# Tuning a minibinder against molluscan eIF5A

The binder covered a patch of β-strands, together with neighboring loops and the edge of a helix, on eukaryotic translation initiation factor 5A (eIF5A) from a mollusc. It was a 65-residue minibinder that faced this surface with two helices.

Target sequence: MADIDHEETFEGADSGASQTYPQQCSALRKNGYVVLKNRPCKIVEMSTSKTGKHGHAKVHLVGIDLFNNKKYEDICPSTHNMNVPNVKRTDYQLVNISEGYLSLMDDSGDVRDDLKLPDTDIGKEMQERFENDEQILVTVMKAMDEEMPIGVKNSKE

Starting binder: MSSERREELEEIYRELERMKHRALERFRFLMNAGAPEEIQRRQLRIIRLINALIDEVRRELRAAQ

All structures and binding effects here were computed and would need experiments to confirm them. Each mutant was made from, and compared with, the best design so far, called the parent. Every swap was in the binder.

## D to S at position 55

D55, on helix 2, hydrogen-bonded to target S98 but lay near the like charge of target E99. Swapping it for serine was predicted to weaken affinity, and the parent stayed. The mutant could not be placed reliably; perhaps the hydrogen bond was worth more than relief from repulsion.

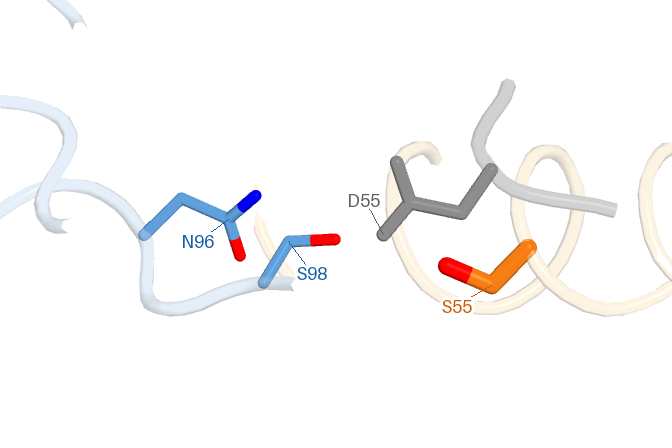
D to S at position 55 near target N96 and S98, with the old side chain gray, the new one orange and target residues blue. Dashes in these pictures mark polar contacts in a single prediction; the discussion ignores those that don't recur across predictions.

## L to A at position 24

L24, on helix 1, rested against target V95 and V111. Predicted affinity with alanine trailed the parent's by a wide margin, and leucine was kept. No dependable binding arrangement emerged. A lone methyl group probably left this hydrophobic patch poorly covered.

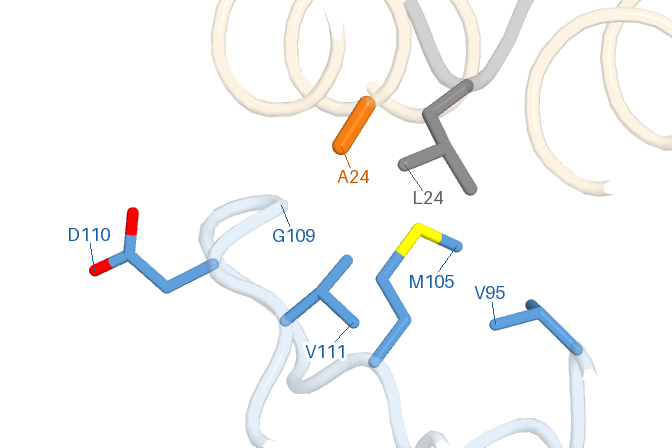
L to A at position 24, with target V95, M105 and V111.

## R to I at position 45

R45, on helix 2, formed a salt bridge with target D133. The isoleucine mutant seemed, in the model, to bind about as strongly as the parent, which was retained. I45 still touched D133, as binder R41 now did. The lost bridge appeared dispensable, possibly because binder R48 also paired with D133.

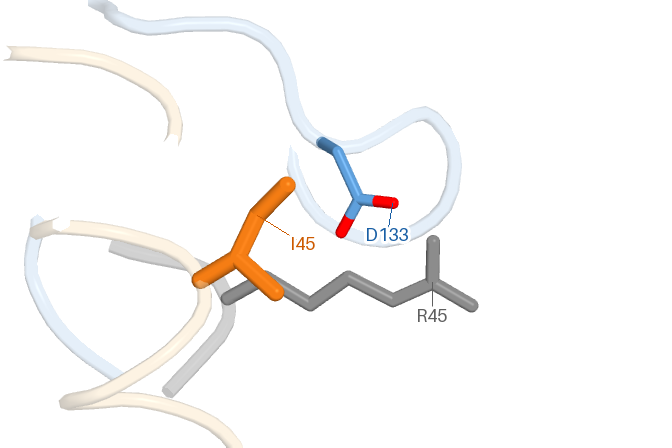
R to I at position 45, beside target D133.

## F to Y at position 27

F27, on helix 1, lay against target V95, M105 and Q135. All told, the tyrosine mutant was predicted to bind more strongly, and it became the parent. Y27 kept those contacts and added hydrogen bonds to target Q93 and Q135. Tyrosine likely suited a site where nonpolar side chains met the ring and amides awaited a hydroxyl.

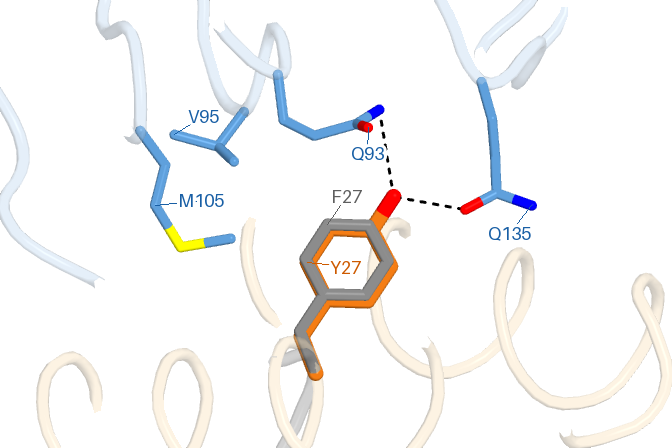
F to Y at position 27, among target Q93, V95, M105 and Q135.

## Y to T at position 27, Q to N at 40, R to N at 62

Besides Y27's ring contacts and hydrogen bonds, these swaps involved two links from helix 2: Q40's hydrogen bond to target Q135 and R62's salt bridge with target E99. Together they sharply weakened predicted affinity and were discarded. The binder's placement became uncertain. All three side chains had been shortened, so none could be blamed individually.

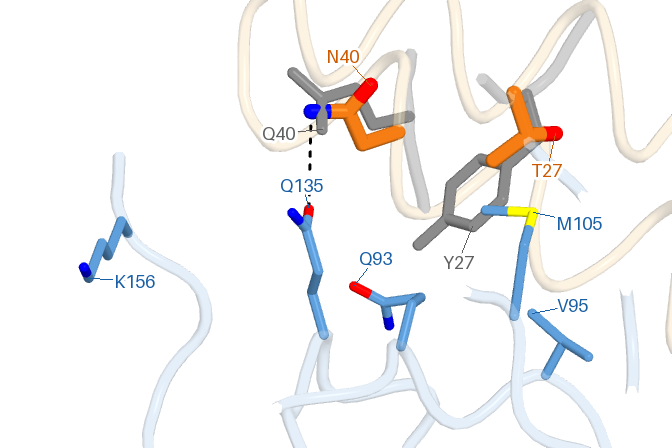
Y to T at position 27 and Q to N at 40, with target Q93, V95, M105 and Q135.

## R to Q at position 48

R48, on helix 2, leaned on target F130 and formed a salt bridge with target D133. The computed affinity conferred by glutamine fell far below that of the parent, which stood. The model offered no trustworthy complex. Being shorter and neutral, glutamine presumably could not replace arginine's reach and charge.

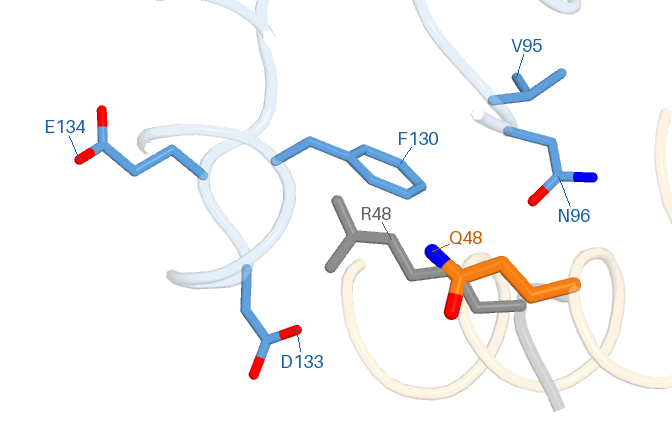
R to Q at position 48, with target V95, F130 and D133.

## R to H at position 28

R28, on helix 1, touched target loop residues S108 and G109 and hydrogen-bonded to the backbone of target D107. It seemed from the prediction that the histidine mutant bound more strongly, so it became the parent. H28 preserved those interactions, adding contact with target M105 and a hydrogen bond to the G109 backbone. A compact polar ring may have fitted the loop better than a long, flexible chain.

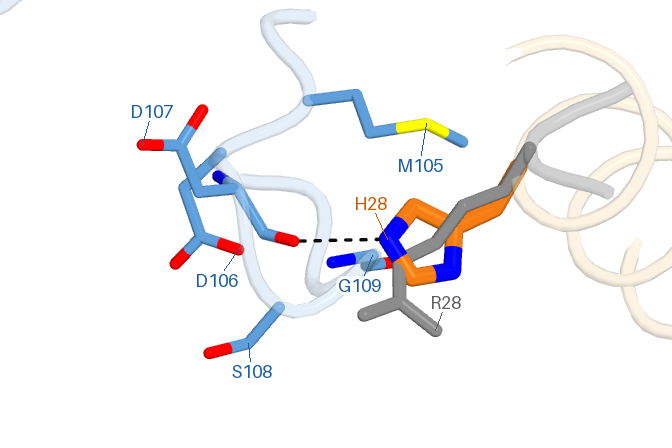
R to H at position 28, with target M105, D107, S108 and G109.

## Q to N at position 40

In this parent, Q40 only grazed target Q135 and K156. Overall, the asparagine mutant was expected to bind more weakly, and it was dropped. N40 settled against Q135, but binder L24, Y27 and R41 lost contacts with target M105, Q93 and Q135, respectively. Those losses may have outweighed the gains.

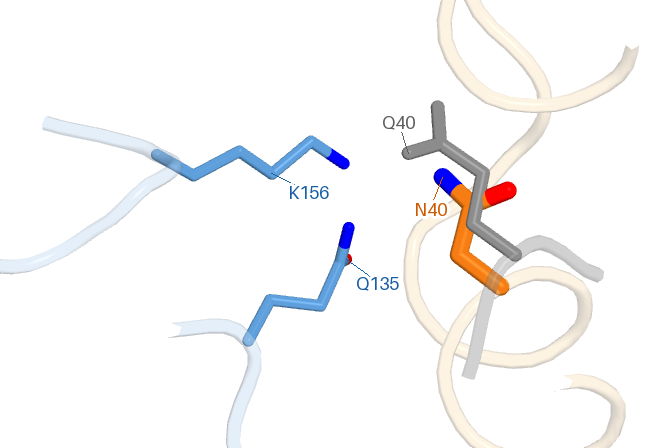
Q to N at position 40, near target Q135 and K156.

## H to S at position 28

H28 touched target M105, S108 and G109 and hydrogen-bonded to the loop's backbone. Serine greatly reduced predicted affinity, so histidine stayed. S28 merely brushed M105 and G109, suggesting that it was too short to engage a loop that both arginine and histidine had reached.

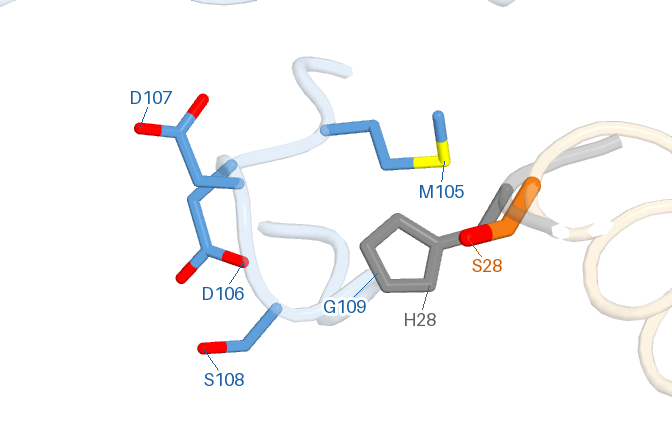
H to S at position 28, with target M105, D107, S108 and G109.

## M to I at position 31

M31, on helix 1, sat against target Q93. Modelled affinity with isoleucine roughly equaled the parent's, and the swap was not kept. I31 maintained the contact, although binder L24 lost touch with target M105. Either nonpolar side chain apparently served here.

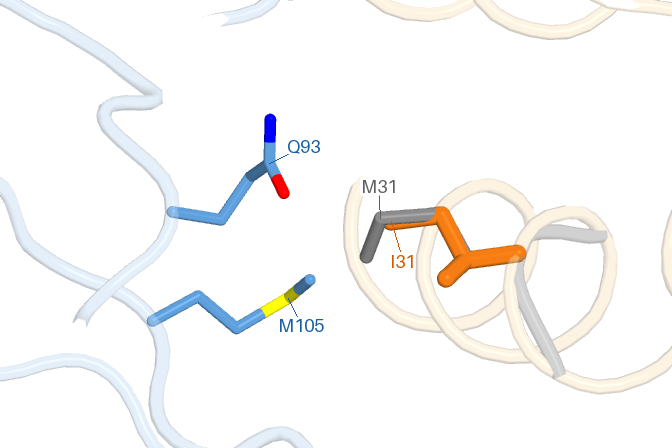
M to I at position 31, with target Q93 and M105.

## L to M at position 44, N to H at 51, R to N at 62

Along helix 2, L44 touched target V95, N51 touched target N96, and R62 paired with target E99. The triple mutant appeared in the calculations to bind far less strongly, leaving the parent in place. The binder shifted: M44 met target Q93, H51 met target V95 and V111, and N62 had no lasting partner. Binder L24 lost both valines and Y27 its hydrogen bond to Q93, so the new contacts probably displaced more useful ones.

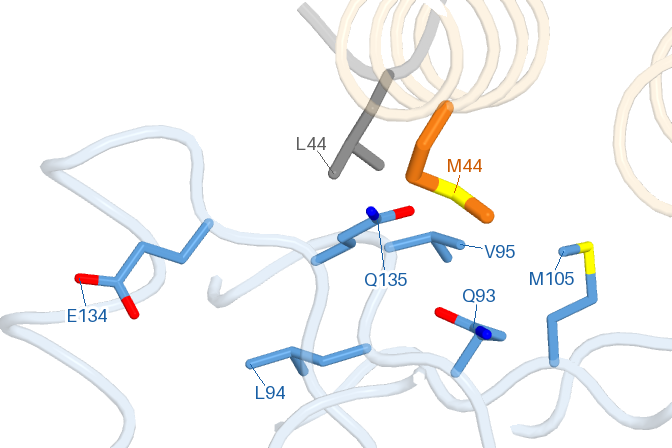
L to M at position 44, one of three swaps, with target Q93, V95 and M105.

## L to M at position 44

Here only L44, the neighbor of target V95, was swapped. On balance, the methionine mutant was predicted to bind more weakly and was set aside. M44 touched target V95 and F130, while binder M31 replaced L24 against target M105. The contacts did not clearly explain the decline.

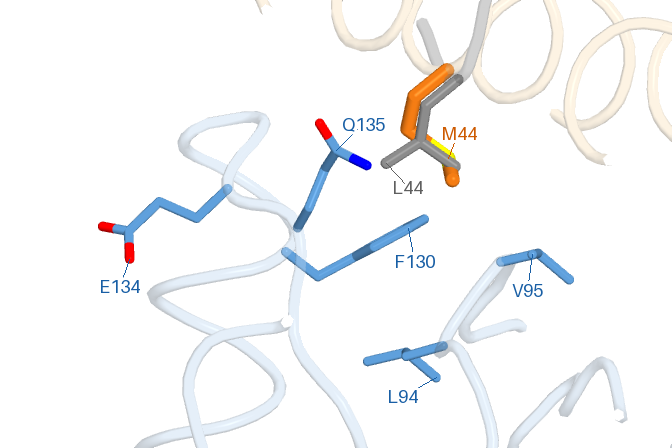
L to M at position 44, with target V95, F130 and Q135.

## N to K at position 32, I to A at 47, N to Y at 51

N32, on helix 1, had no steady partner; on helix 2, I47 skimmed target V95 and N51 touched target N96. The combination improved predicted affinity and became the parent. K32 formed a salt bridge with target D107, A47 made no lasting contact, and Y51 spread across target V95, N96 and S103. Binder R48 gained hydrogen bonds to the backbone of target L94 and V95, while L24 lost target V111. Charge pairing, a broad ring and extra room for R48 may each have helped, but none was tested alone.

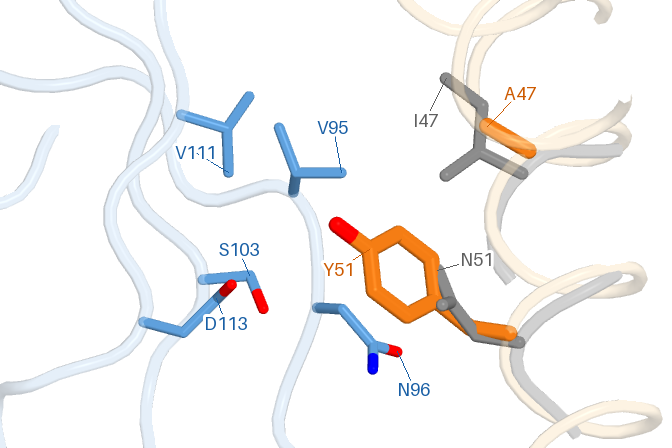
N to Y at position 51 and I to A at 47, with target V95, N96 and S103.

## Q to A at position 43

Q43, on helix 2, had no persistent target contact. The affinity computed for alanine about matched that of the parent, which was retained. A43 likewise stayed clear of the target, probably explaining the indifference.

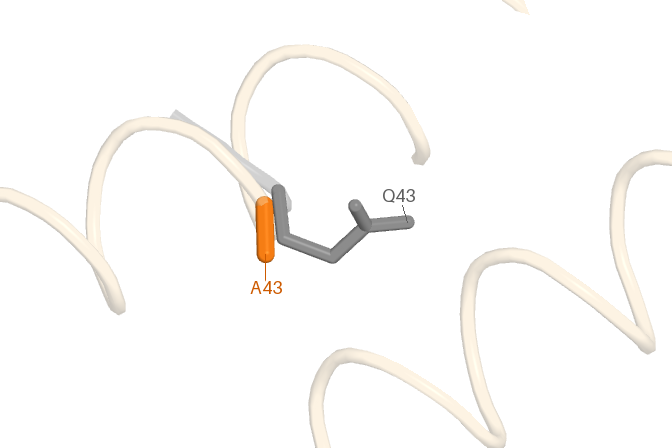
Q to A at position 43, with no target residue close enough to draw.

## E to V at position 37

E37, on helix 2, made only glancing contact with target Q135 and K156. The valine mutant seemed likely to bind about as strongly, by prediction, and was not adopted. V37 touched the target's terminal E157, a peripheral contact that apparently added little.

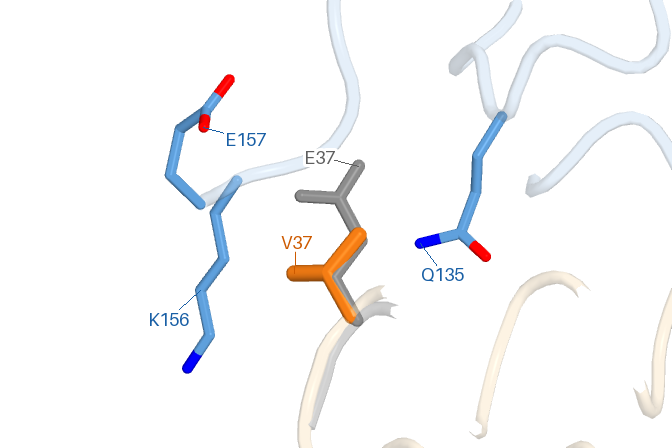
E to V at position 37, near target Q135, K156 and E157.

## R to V at position 48

R48 now hydrogen-bonded to the backbone of target L94 and V95, touched V95 and F130, and paired with D133. In sum, the valine mutant was predicted to bind much more weakly, so arginine remained. V48 kept only the V95 contact, and binder K32 lost its bridge to target D107. As with glutamine, the missing length and charge were the likely cause.

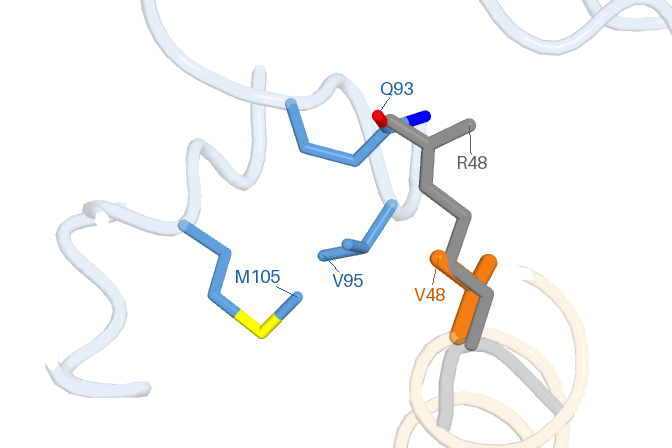
R to V at position 48, with the old binder laid onto the new pose and target Q93, V95 and M105 drawn.

## E to V at position 37, I to E at 39, L to A at 49

On helix 2, E37 lightly brushed target Q135 and K156, while I39 and L49 had no regular partners. These swaps left predicted affinity essentially unchanged, and the parent stood. V37 grazed target Q135 and E157, and E39 and A49 stayed unengaged. Binder R45 lost its bridge to target D133, again suggesting that this link was expendable.

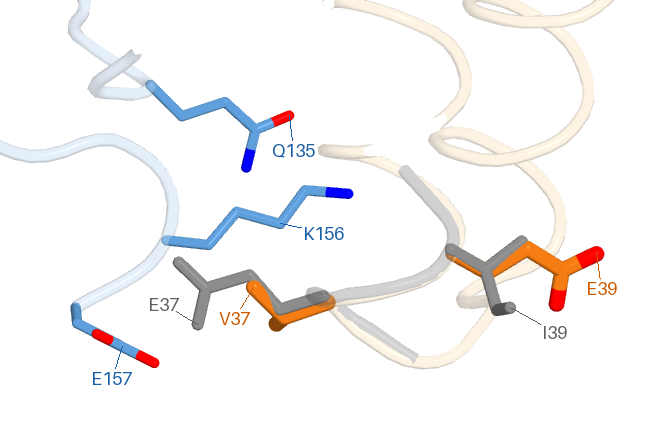
E to V at position 37 and I to E at 39, with target Q135, K156 and E157.

## What this target wants from a binder

The best design carried five swaps: F to Y at position 27, R to H at 28, N to K at 32, I to A at 47 and N to Y at 51. Its interface was confidently modelled, and its predicted binding far surpassed the starting binder's.

Final binder: MSSERREELEEIYRELERMKHRALERYHFLMKAGAPEEIQRRQLRIARLIYALIDEVRRELRAAQ

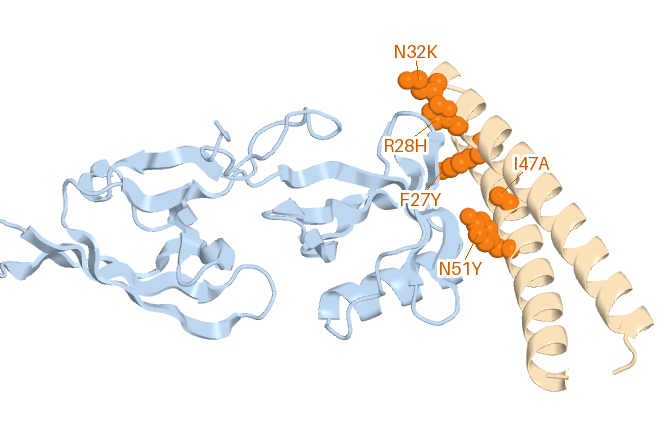
The final complex, with the target pale blue, the binder pale orange and side chains that differ from the start as orange spheres.

The predictions favored hydrophobic cover over target V95 and M105, ringed by polar contacts. On binder helix 1, that meant leucine at 24, tyrosine at 27 to bond with target Q93 and Q135, and histidine at 28 to engage the backbone of target D107 and G109. On helix 2, they strongly favored a long, positive arginine at 48, reaching the target's strand backbone and D133, and also preferred Q40, L44 and D55 to the alternatives tried.

Binder K32, A47 and Y51 were supported only as a set, and R62 was never swapped alone. Positions 31, 37, 39, 43, 45 and 49 tolerated the swaps tried. The predictions argued most against shrinking the side chains at 24, 28 and 48, and cautioned against gaining contacts at the expense of those made by L24 and Y27.